Researcher: How does a small protein grip a surface where aromatic and aliphatic side chains lie among charged groups? It has to cover the greasy parts while giving the polar ones partners. That is the problem at this site on the Gallaecimonas 1,6-anhydro-N-acetylmuramyl-L-alanine amidase AmpD.

The target sequence is: MAPDWYPGARRHPSPHFDERPSSDSPSLLVLHNISLPPQQFGQGLVPAFFDGSLDCHQHPWLQRLAGVRVSAHFFIERSGQVWQFVALSARAWHAGLSCFQGRERLNDFSLGVELEGADHLPFTAPQYQALAELSRWLFSVTEIGPDRVTAHETIAPSRKSDPGPLFDWLAYYRALESHP

The starting minibinder is: RRRFNFGVDEDAFRAALARFYASEGGLAAVLDRPPDELDDSEVEALIEALDDGDWRRDPRRTLAFLERLIAVPRGRQFNEYLARFLYIVEQYLR

The two are predicted to dock like this:
Amino acid sequence: MAPDWYPGARRHPSPHFDERPSSDSPSLLVLHNISLPPQQFGQGLVPAFFDGSLDCHQHPWLQRLAGVRVSAHFFIERSGQVWQFVALSARAWHAGLSCFQGRERLNDFSLGVELEGADHLPFTAPQYQALAELSRWLFSVTEIGPDRVTAHETIAPSRKSDPGPLFDWLAYYRALESHP
Amino acid sequence: RRRFNFGVDEDAFRAALARFYASEGGLAAVLDRPPDELDDSEVEALIEALDDGDWRRDPRRTLAFLERLIAVPRGRQFNEYLARFLYIVEQYLR
């Protein structure tokens, strides 16, 4: 039986999930970025958003999130700290209207990873290291291989731009190559 | 059918793809070219040839070319795929 929870993550179970179709299992990793409020980091608001506990009235910008039900499997803080909200076998709500190699409904067969960030800021070296370590573990326990890691922008090109222009694919694959 | 769509002109892409498969060398002919002289249509055709596994005929030379090609500024979608194949060929050679 495949494990559902990454040992390297802080486990923070979210109620924002449902069942995958019985014929589907994780075979794609989709990268995103997020910060709440925008361009602000380390305030615990992203985990609260994904588990449905976010007080949307604490900041004017957050009020637009009232009633929004989204989740990702993983969140990686600027420090490289990894959180997991949803079991690998469960469907998180992260991809939206999407397509990959002619297949739609990417939530059904993908995992979502949110990188704490903003479009105008590079991601941190700890984030690339943590993403690579998570990725290597996922490659060992799922059907996801290095050829099946992609961006939200790539699967939803007219709608989404994340993880953004400063996500460095070469840095990611170099981190995958490195062994601590 | 065209597997990737980086916004490249269709006729230019088809011409580039035809050149990959018209010569005895195929991919090898592209590997002799300066990487900064490849246009986007040629890079997209190269990515399709890589996806077909053509690099397995000469993985060391392909790797050396990809290392130089990734240093040439291009759109992010090209970098996603070029970095991916760079990693894949490196792992094959280990």
């Amino acid at each position: 039986m495949a494990p559902d929870w990454y040992p390297g993550a802080r486990r923070h179970p979210s109620p924002h999930f449902d069942e995958r179709p019985s014929s589907d299992s994780p075979s794609l990793l989709v990268l995103h970025n997020i910060s709440l409020p925008p361009q602000q980091f380390g305030q615990g608001l992203v985990p609260a958003f994904f588990d449905g506990s976010l007080d949307c009235h604490q900041h004017p910008w957050l009020q637009r999130l009232a009633g929004v039900r989204v989740s990702a499997h993983f969140f990686i803080e600027r420090s490289g700290q990894v959180w997991q909200f949803v079991a690998l076998s469960a469907r998180a709500w992260h991809a939206g209207l999407s397509c990959f190699q002619g297949r739609e409904r990417l939530n059904d067969f993908s995992l979502g990873v949110e990188l704490e960030g903003a479009d105008h800021l590079p991601f941190t070296a700890p984030q690339y290291q943590a993403l690579a370590e998570l990725s290597r573990w996922l490659f060992s326990v799922t059907e996801i291989g290095p050829d099946r890691v992609t961006a939200h922008e790539t699967i939803a090109p007219s709608r989404k731009s994340d993880p953004g222009p400063l996500f460095d694919w070469l840095a990611y694959y170099r981190a995958l190559e490195s062994h601590p | 059918r065209r597997r990737f769509n980086f916004g490249v002109d269709e006729d230019a892409f088809r011409a580039a793809l035809a050149r990959f498969y018209a010569s005895e060398g195929g991919l090898a002919a592209v590997l002799d070219r300066p990487p900064d002289e490849l246009d986007d249509s040629e890079v997209e055709a190269l990515i399709e040839a890589l996806d077909d596994g053509d690099w397995r005929r000469d993985p060391r030379r392909t790797l050396a070319f990809l290392e130089r090609l990734i240093a040439v500024p291009r759109g992010r979608q090209f970098n996603e795929y070029l970095a991916r194949f760079l990693y894949i060929v490196e792992q094959y050679l280990r």

Modeller: Every structure and binding effect here is a computed prediction, with no experiment behind it. The binder docks mainly through helix 5. Its Glu80 hydrogen-bonds to target Thr150 and Thr154, its Ala83 rests against target Trp169 and Tyr173, and its Tyr87 lies across target Pro146, Tyr173, Leu176 and Glu177. This is our initial working design.

Researcher: What does R84Q, in helix 5, do?

Modeller: Predicted binding is essentially unchanged, so Arg84 stays. Binder Arg84 leans on target Asp147 and Tyr173 and hydrogen-bonds to Tyr173 and the Val149 backbone. Glutamine keeps all this and adds a bond to the target's Pro146 backbone, while binder Ile70 loses touch with target Leu170. The positive charge appears dispensable.

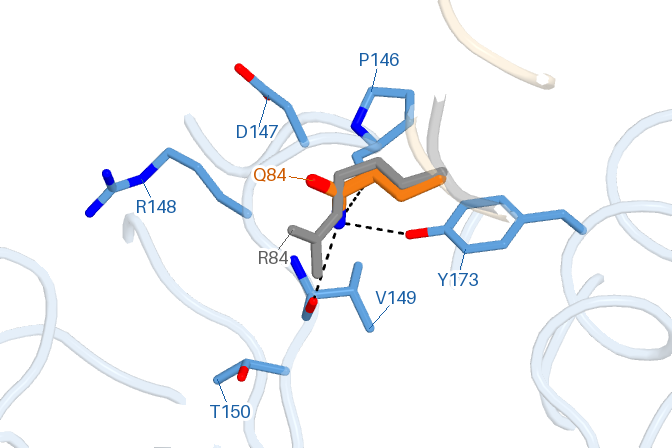
R84Q is shown with the old side chain gray, the new one orange, and target residues, including Pro146, Val149 and Tyr173, blue. Only one of the repeated predictions is pictured each time, with dashes for its possible hydrogen bonds; the text follows the consensus of the predictions, so the two can differ.

Researcher: And A83M, next door?

Modeller: That is a large predicted loss. The binder's alanine puts just a methyl group against target Trp169 and Tyr173. With methionine, no reliable complex emerges, which suggests there is no room for a longer side chain, even a hydrophobic one.

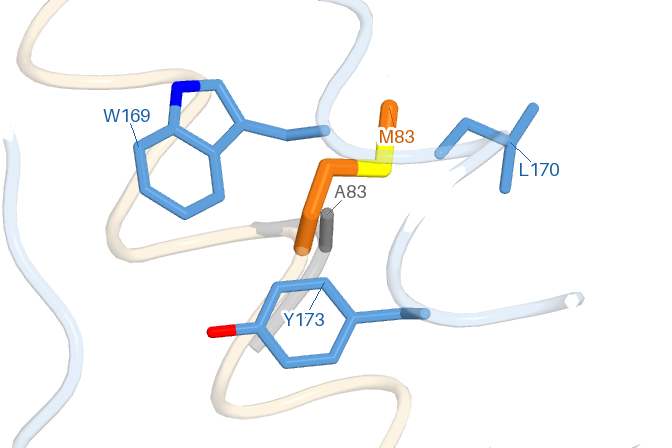
A83M is shown beside target Trp169, Leu170 and Tyr173.

Researcher: How does I70V+E80Q+L86I fare?

Modeller: It ranks far worse. Binder Val70 still meets target Leu170, and binder position 86 stays at the fringe of the interface. Binder Gln80 remains against target Trp169 but loses the hydrogen bonds to Thr150 and Thr154, and binder Arg84 loses its bonds to target Val149 and Tyr173. A neutral amide may be a poorer partner than a carboxylate for those threonines, though the three substitutions cannot be separated.

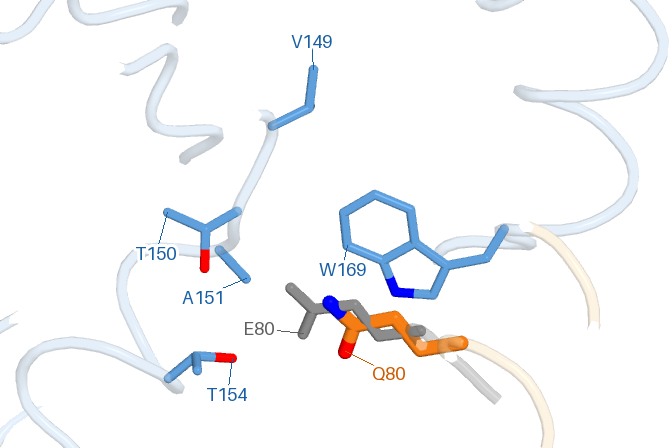
E80Q is shown with target Thr150, Thr154 and Trp169.

Researcher: What about R84N?

Modeller: Predicted affinity is far lower, and the mutant has no dependable placement on the target. Asparagine carries the same amide as the tolerated glutamine but is one methylene shorter. I infer that it cannot reach the target's Val149 backbone and Tyr173, and it also suits a helix less well.

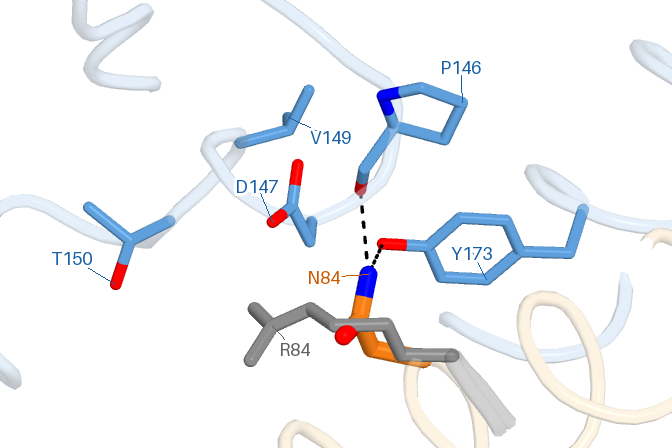
R84N is shown near target Asp147, Val149 and Tyr173.

Researcher: What happens with R84P+E90D?

Modeller: Predicted binding is reduced. Binder Pro84 touches target Tyr173 but offers none of arginine's hydrogen bonds, and proline tends to strain a helix. Binder Glu90 has a salt bridge to target Arg174, which the shorter Asp90 gives up. Other contacts shift: binder Ala83 leaves target Trp169, binder Glu67 pairs with target Arg174, and binder Asp51 nears the like-charged target Asp147. Either substitution could be responsible.

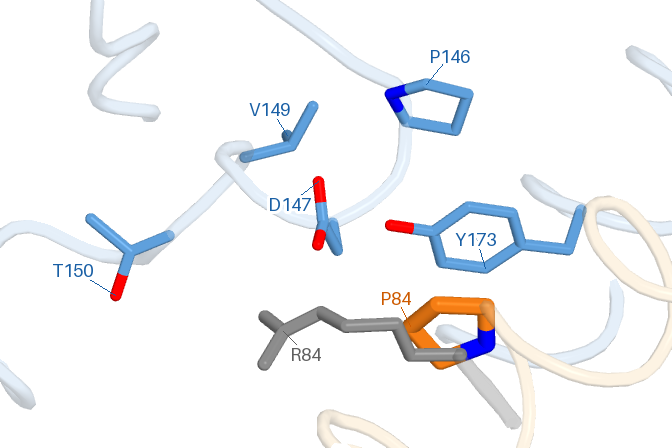
R84P is shown with target Pro146, Asp147, Val149 and Tyr173.

Researcher: And A83K?

Modeller: It is predicted to be very harmful, with no credible bound arrangement. Lysine would bring both length and charge to the spot where the binder's methyl meets target Trp169 and Tyr173. Since uncharged methionine also fails, size is the simpler explanation.

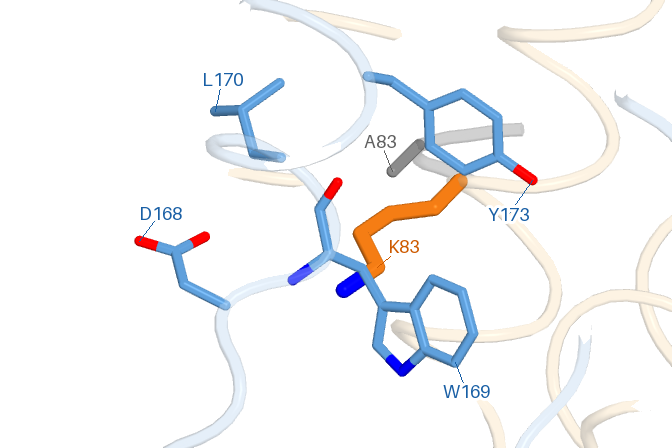
The A83K mutant is overlaid on the earlier design's pose, beside target Trp169, Leu170 and Tyr173.

Researcher: What comes of E80I+E90R?

Modeller: The pair ranks worse. Binder Ile80 still lies against target Trp169, but its hydrocarbon side chain cannot hydrogen-bond to Thr150 or Thr154. Binder Arg90 forms a salt bridge with target Glu177, and binder Arg84 gains a bond to the target's Asp147 backbone. The missing threonine bonds are the likelier cost, though this mutant does not isolate them.

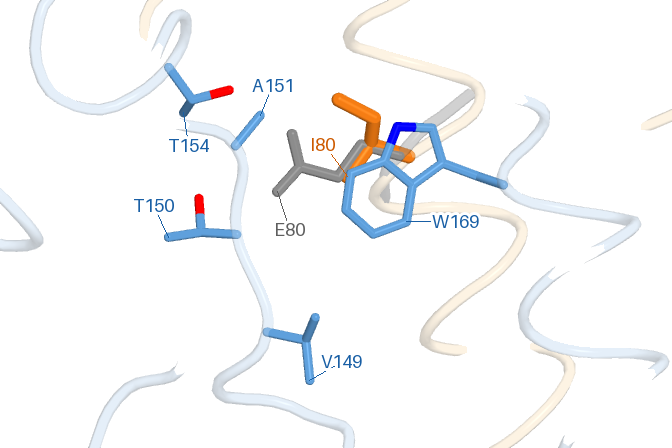
E80I is shown among target Thr150, Thr154 and Trp169.

Researcher: How about Q91R, late in helix 5?

Modeller: It is predicted to be harmless, without being helpful. Binder Gln91 only grazes target Glu177, and arginine makes no lasting contact despite its complementary charge. The starting sequence remains the working design.

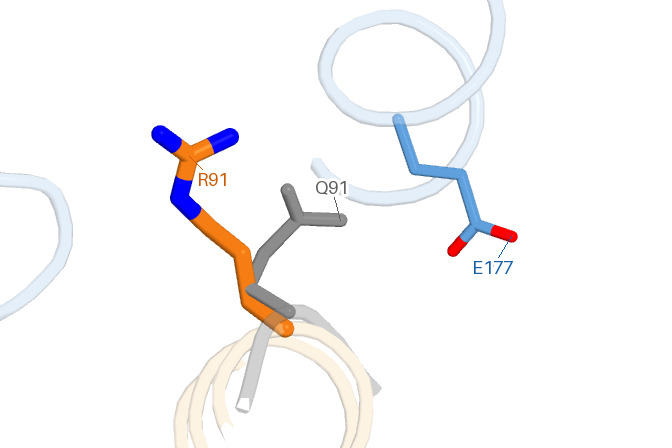
Q91R is shown with target Glu177.

Researcher: What does D36E+E90R give?

Modeller: A predicted gain, and both substitutions enter the working design. Binder Glu90 pairs with target Arg174 but also sits near the negative target Glu177. Arg90 trades that mixed situation for a salt bridge to Glu177. Binder position 36, in a loop, has no persistent target contact either way, so the charge reversal is the more plausible cause, although it is never tested alone.

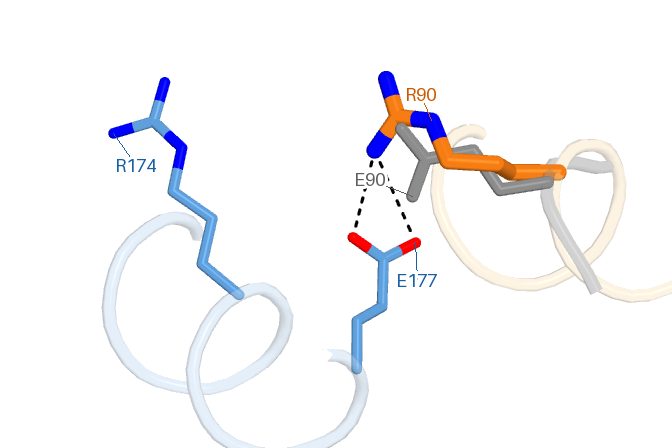
E90R is shown with target Arg174 and Glu177.

Researcher: On that background, what does E80R do?

Modeller: Predicted affinity is lower. Binder Arg80 still hydrogen-bonds to target Thr150 and Thr154 and touches Trp169, and binder Arg76 gains bonds to the target backbone at Gly164 and Pro165. However, position 80 no longer nestles against target Thr150, and binder Ala83 loses target Trp169. Perhaps the longer side chain unseats the helix, so hydrogen bonds alone are not enough.

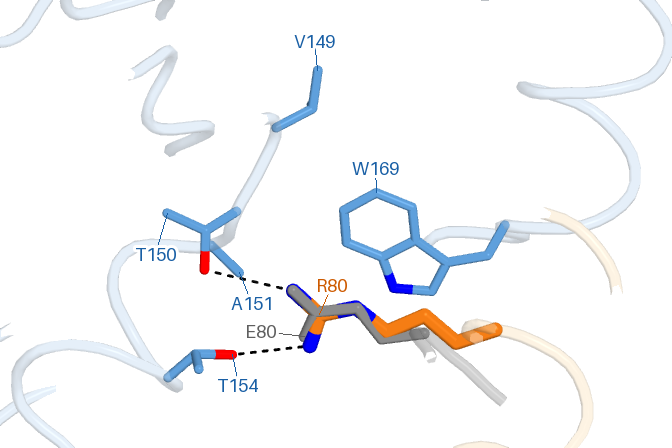
E80R is shown beside target Thr150, Thr154 and Trp169.

Researcher: And N5Q+R84M+Y87R?

Modeller: Predicted binding is greatly reduced, and no trustworthy complex remains to inspect. Methionine cannot reproduce binder Arg84's hydrogen bonds, and arginine replaces the ring of binder Tyr87 with a charge beside target Pro146, Tyr173 and Leu176. Both are stronger suspects than the change at binder Asn5, a loop residue with no stable contact in the working design, but the blame cannot be divided.

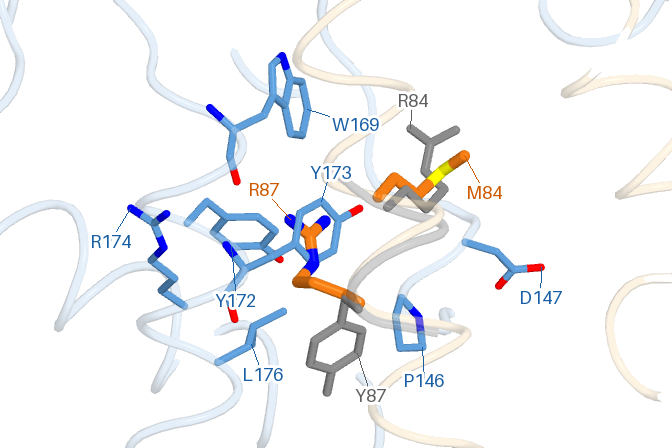
R84M and Y87R are overlaid on the earlier design's pose, near target Pro146, Asp147, Tyr173 and Leu176.

Researcher: What about Y21R, in helix 1?

Modeller: Predicted binding is improved, so Arg21 joins the working design. Neither tyrosine nor arginine at this binder position engages the target consistently, and the contacts do not explain the gain.

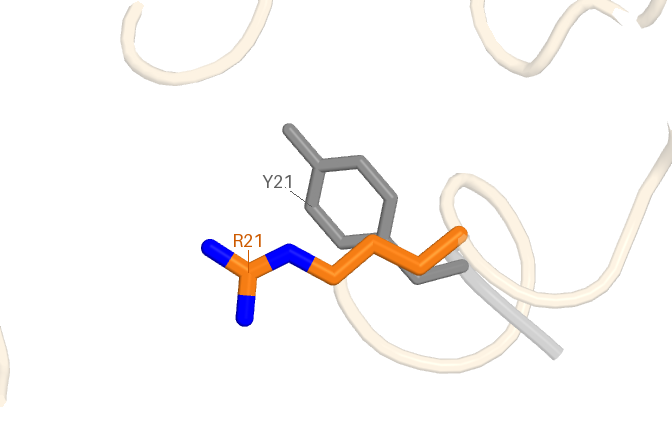
Y21R is shown, with no target residue near enough to draw.

Researcher: And L31A, in helix 2?

Modeller: That mutant ranks worse. Neither side chain holds a contact with the target, so the interface offers no explanation. Trimming leucine to a methyl might loosen the binder's own packing, but that is conjecture.

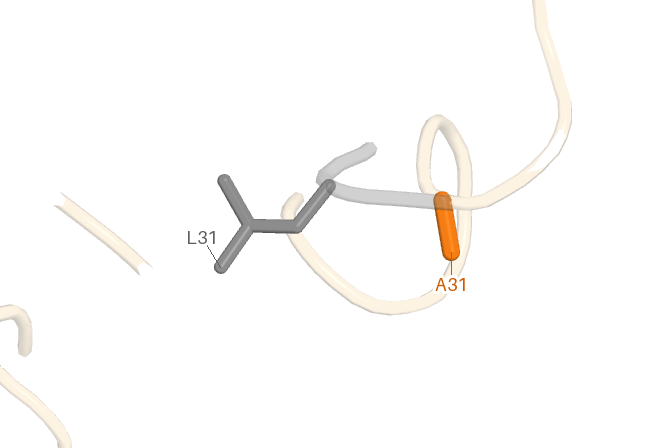
L31A is shown with the old binder overlaid on the new pose and no target residue in range.

Researcher: Back in helix 5, what is the effect of A83L+R84L?

Modeller: A large predicted loss, with no convincing docked structure. Binder Leu83 would put a branched side chain where alanine fits against target Trp169, Leu170 and Tyr173. Binder Leu84 has no polar group to take over arginine's bonds to target Tyr173 and the Val149 backbone. Crowding and missing hydrogen bonds both agree with the earlier mutants at these positions, but their shares are unknown.

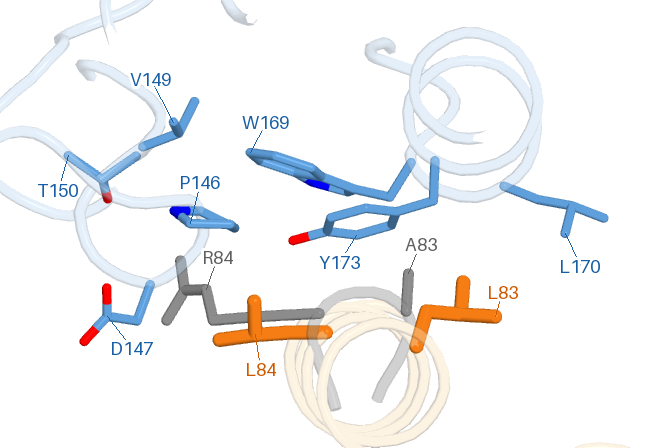
A83L and R84L are shown with target Asp147, Val149, Trp169, Leu170 and Tyr173.

Researcher: How does A28L+A71R compare?

Modeller: Predicted affinity is about the same, and neither substitution is kept. These binder positions, in helices 2 and 4, make no sustained target contact before or after, so the added bulk and charge find no partner there.

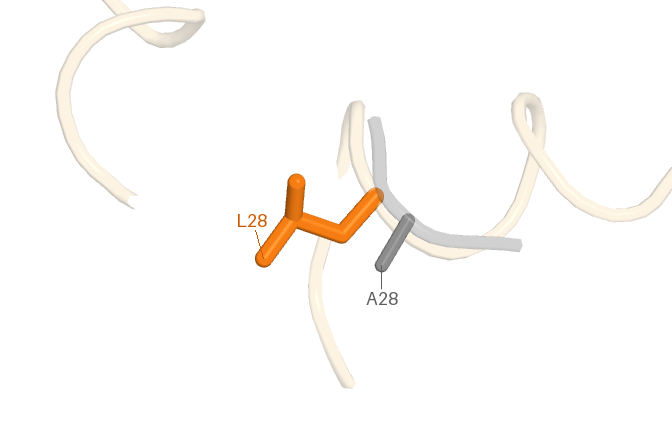
A28L is shown, with no target residue close enough to appear.

Researcher: And G7D+D52E+Y92H?

Modeller: It ranks better, and all three substitutions pass into the working design. They lie in a binder loop, helix 3 and helix 5 respectively, and none keeps a regular contact with the target before or after. The contacts leave this predicted gain unexplained, and no single substitution can take the credit.

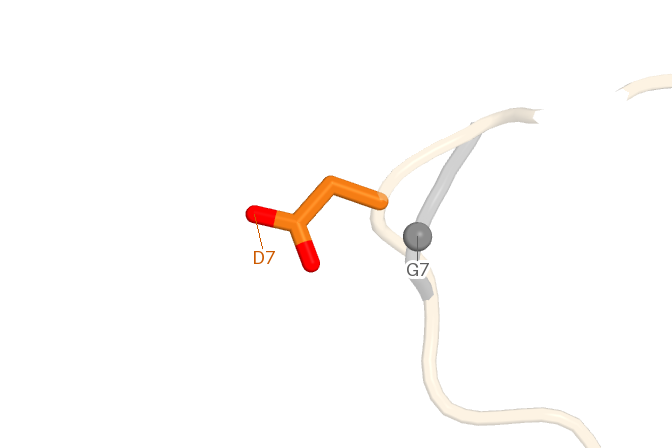
G7D is shown, with no target residue within drawing distance.

Researcher: Which design is best overall?

Modeller: The one carrying G7D+Y21R+D36E+D52E+E90R+Y92H. It ranks far better than the start, and its interface is predicted with confidence. Of its six new residues, only Arg90 steadily engages the target.

Its sequence is: RRRFNFDVDEDAFRAALARFRASEGGLAAVLDRPPEELDDSEVEALIEALDEGDWRRDPRRTLAFLERLIAVPRGRQFNEYLARFLYIVRQHLR

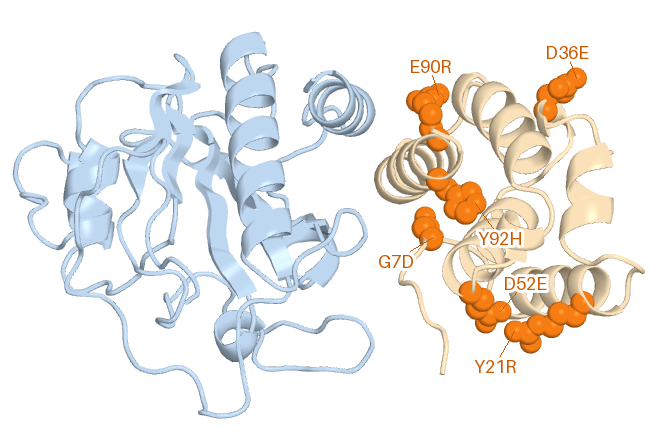
The whole final complex is shown with the target pale blue, the binder pale orange, and side chains that differ from the start as orange spheres.

Researcher: So what does this target want from a binder?

Modeller: The predictions favor a helix seated closely against target Trp169 and Tyr173, with binder positions 80, 83, 84, 87 and 90 carrying the interface. At 80 they favor glutamate, bonded to target Thr150 and Thr154, and at 83 a side chain as small as alanine. Position 84 suits a long hydrogen-bonding residue, arginine or glutamine, that reaches target Tyr173 and the Val149 backbone. Tyrosine at 87 covers target Pro146, Tyr173 and Leu176, and arginine at 90 complements target Glu177, though neither position is varied alone. Around the edge, binder Arg76 pairs with target Glu153, while binder Asn5, Ile70 and Ile88 touch target Pro157, Leu170 and Asp147 respectively.

The predictions argue against bulk at binder position 83 and a short side chain at 84. Less directly, they also disfavor proline or hydrophobic residues at 84 and a charge in place of the ring at 87. Every mutant that replaces binder Glu80 ranks worse, as does the one that trims binder Leu31 away from the interface, so the predictions favor keeping both.